Interviewer: The target is an LppA-like lipoprotein from Pseudonocardiaceae.

Target sequence: MKTPVLLAALLALTACSAQAPKASEVASLSTPANASASAGASASAAAKEERPRERLDMTPEDFEALQAPWRQCMAEHGMDQKGRAEPGRPEPAKEDVDKALVECESKDPLPPWEKDSTNPEAVDFANRVVQCLREKGVRYVEVVNEPGATMVSYAFGGPNNDPESITLGLDHVKECEIASSAK

Starting minibinder: MKLFRILDIQEYPDAYLVRVRAIDDPSEIYAVSVDKEDAKNPADLVRNVLNSLQESGEKVIIEVSSLLDFLR

Predicted starting complex, target first:
Amino acid sequence: MKTPVLLAALLALTACSAQAPKASEVASLSTPANASASAGASASAAAKEERPRERLDMTPEDFEALQAPWRQCMAEHGMDQKGRAEPGRPEPAKEDVDKALVECESKDPLPPWEKDSTNPEAVDFANRVVQCLREKGVRYVEVVNEPGATMVSYAFGGPNNDPESITLGLDHVKECEIASSAK
Amino acid sequence: MKLFRILDIQEYPDAYLVRVRAIDDPSEIYAVSVDKEDAKNPADLVRNVLNSLQESGEKVIIEVSSLLDFLR
Repeated sequence: MKTPVLLAALLALTACSAQAPKASEVASLSTPANASASAGASASAAAKEERPRERLDMTPEDFEALQAPWRQCMAEHGMDQKGRAEPGRPEPAKEDVDKALVECESKDPLPPWEKDSTNPEAVDFANRVVQCLREKGVRYVEVVNEPGATMVSYAFGGPNNDPESITLGLDHVKECEIASSAK
Repeated sequence: MKLFRILDIQEYPDAYLVRVRAIDDPSEIYAVSVDKEDAKNPADLVRNVLNSLQESGEKVIIEVSSLLDFLR
């Protein structure tokens, strides 16, 4: 690729990664920047909260409690879905939705680690869950691992949305997830 | 194939309002209303939500969440 690099800070400035690449080290001239800026950046990073993470064994009440801060944050930015159902109410502008998602990101829960798409073992976990579900009689179930998705999951029902597979899948998925995570 | 997960289920006297979010695009949030007579169990609720989301014939799936357990 042509440059990359650039970075700019890297690129050259670029980097810092960007600015920091140091191989270039500094291709760029360092500014006589002040150490205060560094200290401020560190303090700012330290104040950032970790995102909450779902657990496989959450009850419905646990799940609702975990999501409540994110839903409250989104509602404070006008994303309350109740008002959007009425005729004549405008959909939020995309810019406003994007802003709310950025501002509320720290409260948006991460998936359970076992299903997180960044976990290299998530597909193997999902395969064990699907095998457990098939042993319990679910005829139509498959692992879903779509590019860009944040989690690996399962599709129930096959091409015709078989009602028995959906029913049995819903009845047993939590049990199978817990069993598949035990070892 | 497009994957959605349920964010919320609100109960009204005659219906459920189900909010879903696309897993690959968090800005895609939709609300689907399902009459209670068409959703007497969690599987029927899921089927009706799937049917409402599948407008172009592409397969849409719902990631199962613990919120569905309260309908049992």

All structures and binding effects here are model predictions, and experiments might show otherwise.

The first candidate is P26E/I29L. Binder Pro26 rests on target Leu101, and binder Ile29 has a backbone hydrogen bond to target Arg84. Is this an upgrade?

Designer: No, it's predicted to be a sideways move, so the starting design remains the parent. The binder docks differently, with Glu26 grazing target Asn34 and Leu29 against target Val26, which makes either side chain hard to judge.

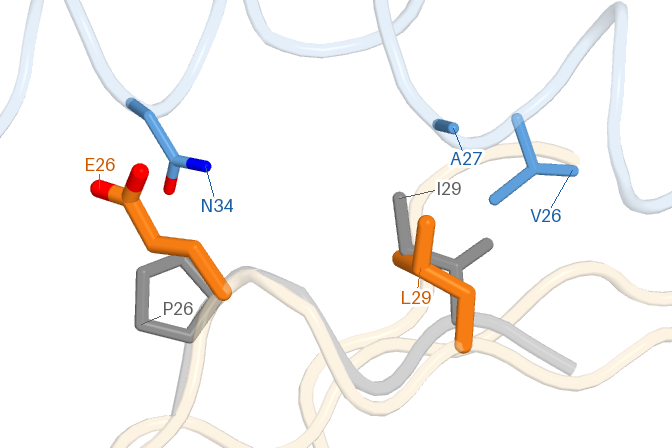
P26E/I29L near target Val26, Ala27 and Asn34, with the old binder overlaid on the new pose, old side chains gray, new ones orange and target residues blue. Each close-up shows one of several predicted models, with close polar atoms joined by dashes; the text counts only contacts that most of the models share.

Interviewer: In R5L/A31V, binder Arg5 starts with a salt bridge to target Glu54 and contact with target Phe63, while Ala31 has no stable partner. What's the expected outcome?

Designer: Likely impaired relative to the parent, which stays. No reliable binding arrangement emerges. Leucine cannot replace the salt bridge, a plausible cause, though Val31 may contribute.

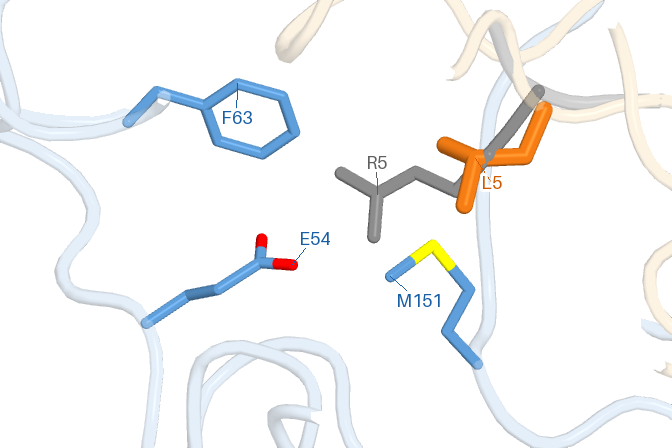
R5L overlaid on the parent's pose, beside target Glu54, Phe63 and Met151.

Interviewer: Verdict on K59R/S66P? Binder Lys59 hydrogen-bonds to target Asn161 and the Gly158 backbone, and Ser66 only brushes target Phe63.

Designer: Beneficial in the prediction, and this becomes the parent. Arg59 keeps the backbone bond and forms a salt bridge with target Glu142, while Pro66 settles against target Met58 and Phe63. Binder Val64 and Leu68 ease off target Leu170. Arginine's reach and proline's nonpolar ring could both explain the gain.

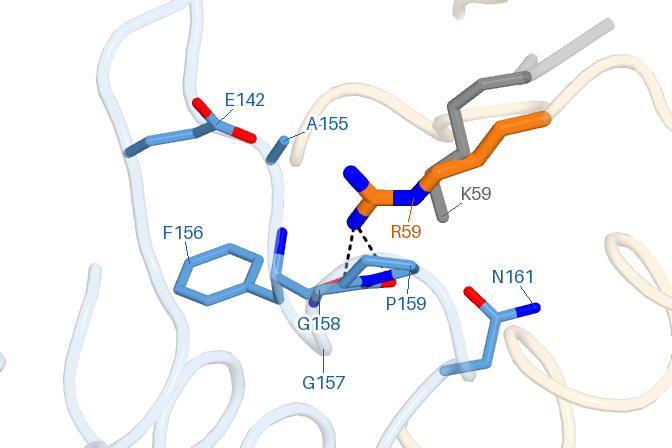
K59R with target Glu142, Gly158 and Asn161.

Interviewer: D8P/E55S: good idea or bad? Binder Asp8 pairs with target Arg71 but sits near the like charge of target Glu64. Binder Glu55 has no lasting contact.

Designer: Bad idea; predicted binding drops, so neither is kept. Pro8 touches both target residues, Ser55 stays unengaged, and binder Glu63 loses its hydrogen bond to target Ser153. Losing the salt bridge, or putting proline in a strand, may outweigh any relief from repulsion.

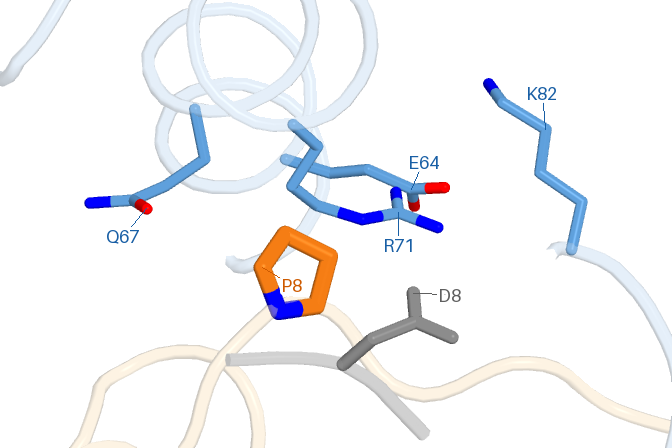
D8P beside target Glu64 and Arg71.

Interviewer: Is E55L/L67V an upgrade? Binder Glu55 is still unengaged, while Leu67 lies against target Pro60, Phe63 and Glu64.

Designer: No, it's a sideways move in the model, and the parent stays. Of those three, Val67 keeps only Phe63, and Leu55 finds no partner. Binder Asp8 loses its salt bridge while Asp35 gains one with target Lys2, so the changes may offset each other.

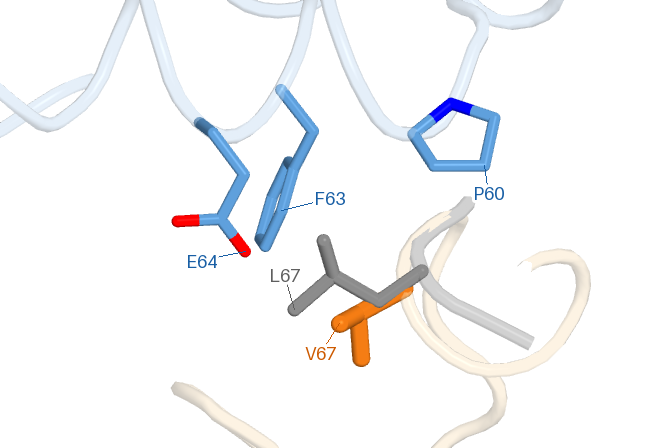
L67V with target Pro60, Phe63 and Glu64.

Interviewer: What do you expect from Q10E/R47F? Binder Gln10 grazes target Lys82, and Arg47 rests on target Pro163 and Ile166.

Designer: Likely improved binding, making this the new parent. Glu10 forms a salt bridge with that lysine, and Phe47 covers the same two nonpolar residues, which probably suit an aromatic ring better than a charged side chain. Either mutation could be responsible.

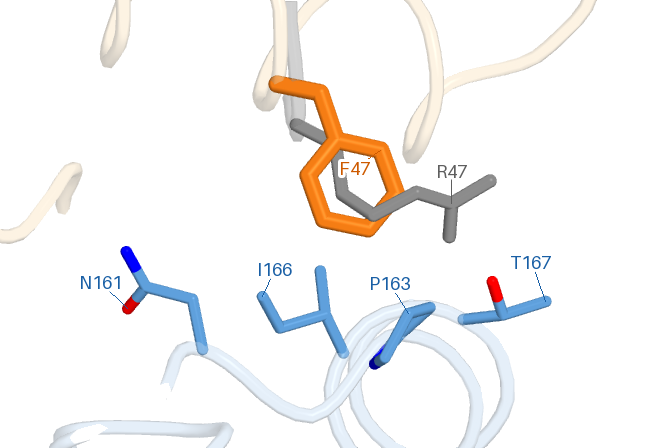
R47F beside target Pro163 and Ile166.

Interviewer: Your verdict on L68N/F70Y? Binder Leu68 just reaches target Leu170, and Phe70 leans on target Pro60.

Designer: Strongly detrimental, by the prediction, so the parent stands. Asn68 skims target Leu170 and Val173, and Tyr70 keeps the proline contact. Binder Arg59 loses a hydrogen bond to the target's Phe156 backbone, and Leu67 leaves target Glu64. Such modest changes hardly explain so large a drop; asparagine may unsettle the binder's second helix.

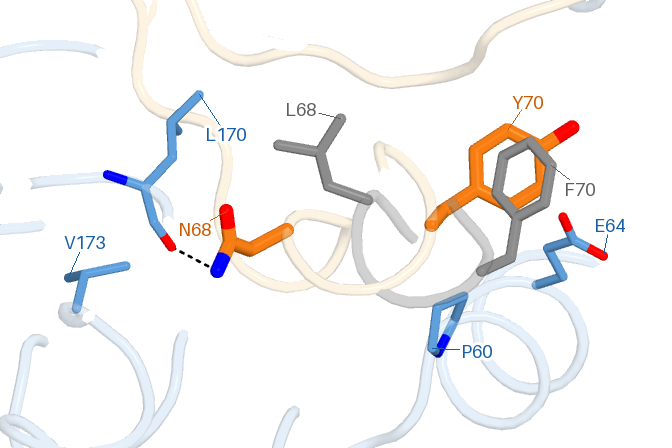
L68N/F70Y with target Pro60, Leu170 and Val173.

Interviewer: Is L17Y/R19L a good or bad idea? Binder Leu17 brushes target Lys82 and Ala85. Binder Arg19 pairs with target Asp80, bonds to the target's Gln81 backbone and sits near its positively charged Lys82.

Designer: Neither, really. Predicted binding holds steady, and the parent is unchanged. Tyr17 meets target Ala85 and Glu86, and Leu19 meets target Gln81 and Arg84. Added packing and less repulsion may balance the lost polar bonds.

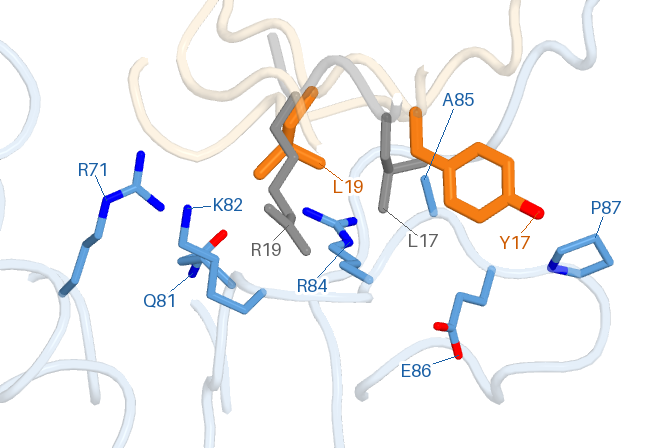
L17Y/R19L near target Gln81, Arg84, Ala85 and Glu86.

Interviewer: Does R5V/L7N upgrade the parent? Binder Arg5 engages target Glu54 and Phe63, and Leu7 sits against target Trp70.

Designer: No, it's a large predicted downgrade and is dropped. The model cannot place the binder reliably. Both candidates that remove Arg5 fare badly, suggesting its salt bridge matters, and a polar asparagine facing tryptophan may add to the damage.

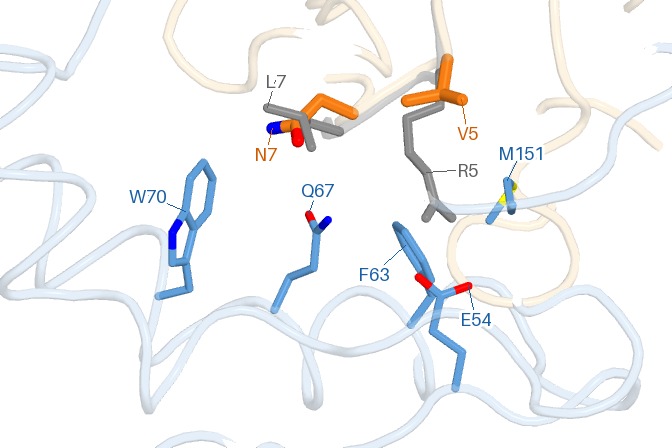
R5V/L7N overlaid on the parent's pose, near target Glu54, Phe63 and Trp70.

Interviewer: Give me the expected outcome of I6E/P66S. Binder Ile6 lightly touches target Phe63, while Pro66 contacts target Met58 and Phe63.

Designer: Likely severely impaired relative to the parent, which stays. Again there is no trustworthy docking. Serine gives up proline's nonpolar ring, and glutamate puts a charge at a hydrophobic strand position. Since the starting design docks with Ser66, I suspect Glu6, but the pair doesn't separate them.

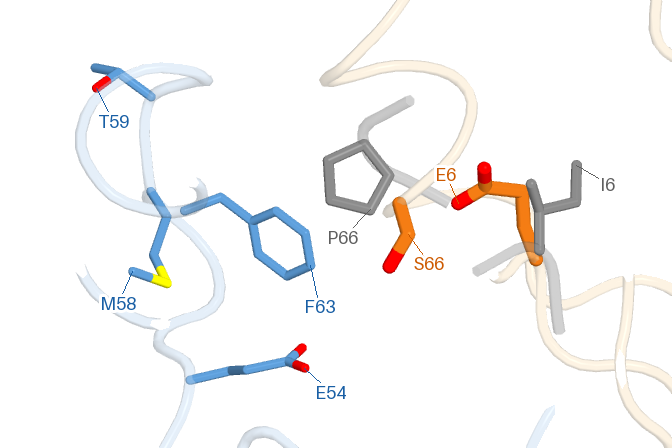
I6E/P66S with target Glu54, Met58 and Phe63.

Interviewer: Verdict on A31M/R72G? Binder Ala31 now touches target Lys82. Binder Arg72 forms a salt bridge with target Asp171 and a hydrogen bond to the target's Leu170 backbone.

Designer: Detrimental, as modelled, and not carried forward. Neither new residue holds a contact, the binder shifts, and its Phe47 leaves target Pro163 and Ile166. Glycine may release a terminal anchor, or methionine may be too bulky for alanine's place.

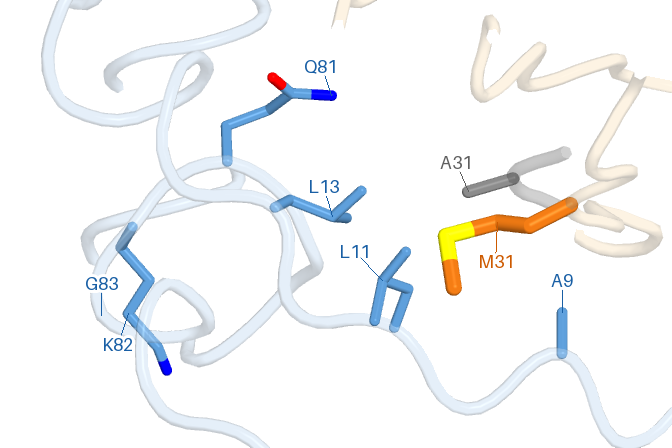
A31M with target Gln81, Lys82 and Gly83.

Interviewer: M1D/I6F: good or bad for binding? Binder Met1 rests on target Val144, and Ile6 grazes target Phe63.

Designer: Bad; computed binding drops, and the parent remains. Asp1 lands near the like charge of target Glu146, while Phe6 makes only the same faint contact. The binder moves, again pulling Phe47 off its patch. Trading a nonpolar contact for repulsion is a plausible cause.

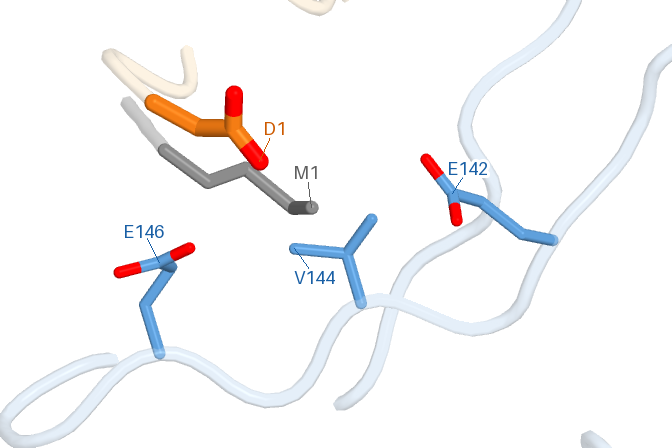
M1D near target Glu142, Val144 and Glu146.

Interviewer: Is Q54E/P66L an upgrade? Binder Gln54 skims target Asn161, and Pro66 sits on target Met58 and Phe63.

Designer: No, it's a predicted downgrade, so it's set aside. The binder adopts another pose, in which neither new residue has a steady partner. Leucine is nonpolar too, so proline's compact, rigid shape may be what counts, although the added charge at 54 could also hurt.

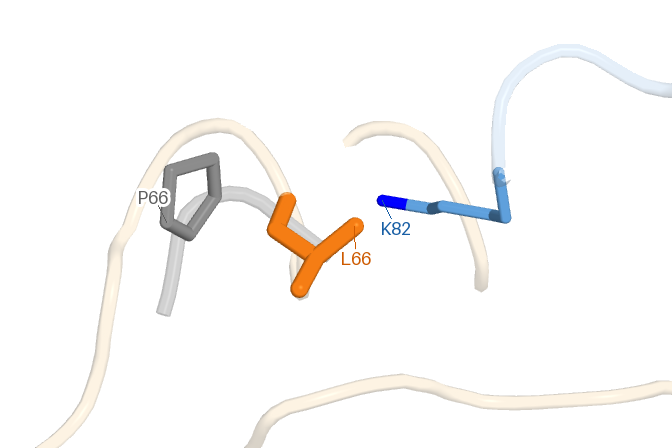
P66L with target Lys82, the old binder overlaid on the new pose.

Interviewer: What's expected of L7F/Y12K? Binder Leu7 contacts target Trp70, and Tyr12 contacts target Lys2.

Designer: Likely improved, and it becomes the parent. Phe7 lies against the tryptophan and makes backbone hydrogen bonds with target Gln67 and Arg71, while Lys12 has no stable contact. Aromatic packing may seat the strand better, but the gain belongs to the pair.

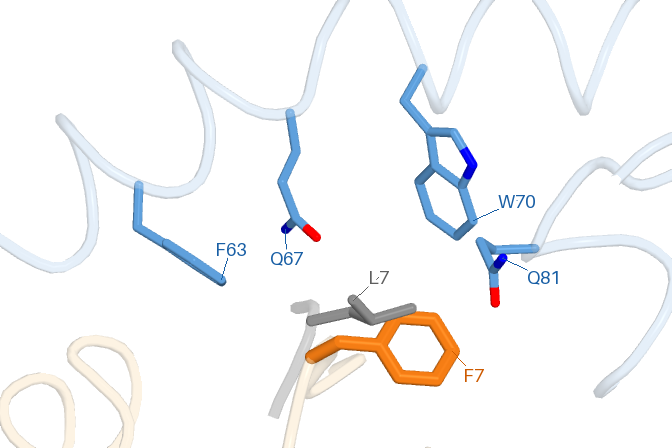
L7F beside target Gln67 and Trp70.

Interviewer: And the verdict on F7L/A43G? Binder Phe7 has those three partners, and Ala43 touches target Thr167.

Designer: Neutral in the prediction, so the parent holds. Leu7 keeps the bond to target Arg71 and meets target Gln81, while Gly43 brushes target Ile166, Thr167 and Leu170. Binder Ile23 and Glu63 each lose a polar contact without evident cost. That cautions against crediting Phe7 alone for the previous gain.

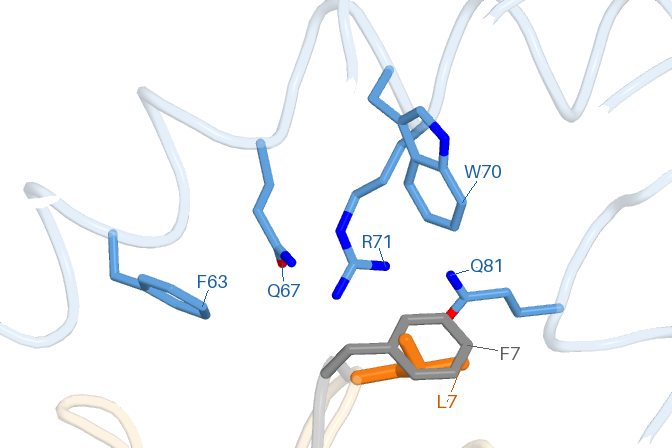
F7L with target Trp70, Arg71 and Gln81.

Interviewer: K12Y/R59H: good idea or bad? Binder Lys12 has no steady partner, while Arg59 pairs with target Glu142 and bonds to the target's Gly158 backbone.

Designer: Bad idea; expected binding drops, and neither is kept. The binder shifts, with His59 against target Pro159 and Tyr12 unengaged. Shorter and mostly neutral, histidine probably cannot replace arginine's bonds, though reverting position 12 may matter too.

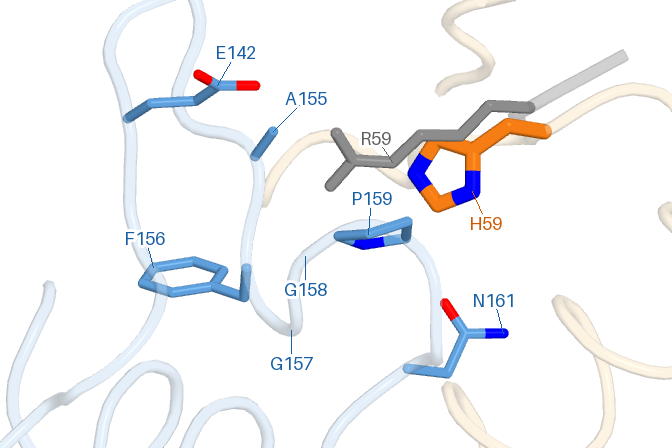
R59H near target Glu142, Gly158 and Pro159.

Interviewer: Is Y30R/F47Y an upgrade? Binder Tyr30 makes no lasting contact, and Phe47 covers target Pro163 and Ile166.

Designer: No, the model makes it a sideways move, and the parent stays. Arg30 grazes target Ala85, and Tyr47 lightly touches target Asn161, Pro163 and Ile166. Binder Ala43 gains contact with that isoleucine, perhaps compensating for the looser ring.

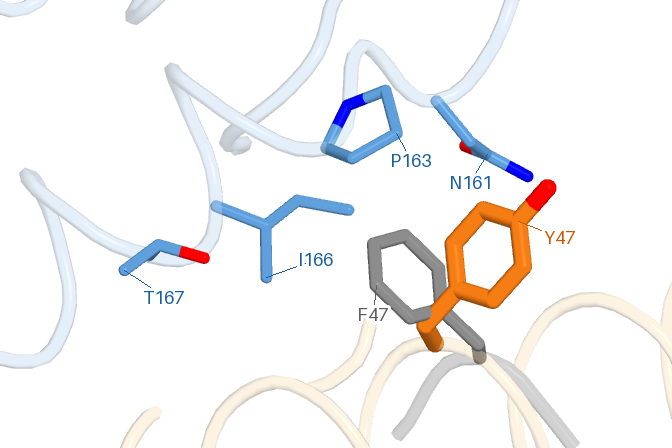
F47Y beside target Asn161, Pro163 and Ile166.

Interviewer: Which design comes out best?

Designer: The one carrying L7F/Q10E/Y12K/R47F/K59R/S66P. It is predicted to bind far better than the start, with a confidently modelled interface.

Final sequence: MKLFRIFDIEEKPDAYLVRVRAIDDPSEIYAVSVDKEDAKNPADLVFNVLNSLQESGERVIIEVSPLLDFLR

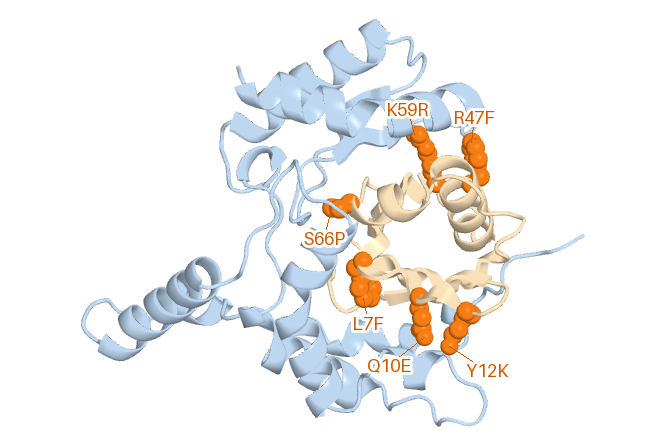
The final complex, with the target pale blue, the binder pale orange and side chains that differ from the start as orange spheres.

Interviewer: What does this target want from a binder?

Designer: The predictions favor nonpolar side chains on three patches: binder Pro66 and Leu67 around target Phe63, an aromatic ring at binder 47 on target Pro163 and Ile166, and phenylalanine or leucine at binder 7 near target Trp70.

They also favor complementary charges, with binder arginines at 5, 59 and 72 facing target Glu54, Glu142 and Asp171. Binder Asp8, Arg21, Glu63 and Asp69 add salt bridges to target Arg71, Asp108, Lys115 and Lys174, respectively. Binder Glu10 is less certain, since its bridge doesn't appear in the final interface.

They disfavor removing the arginines at 5, 59 and 72, replacing Pro66, or giving the binder an acid at 1 or 6, proline at 8, or asparagine at 7 or 68. Because the mutations come in pairs, each preference at a single position remains an inference.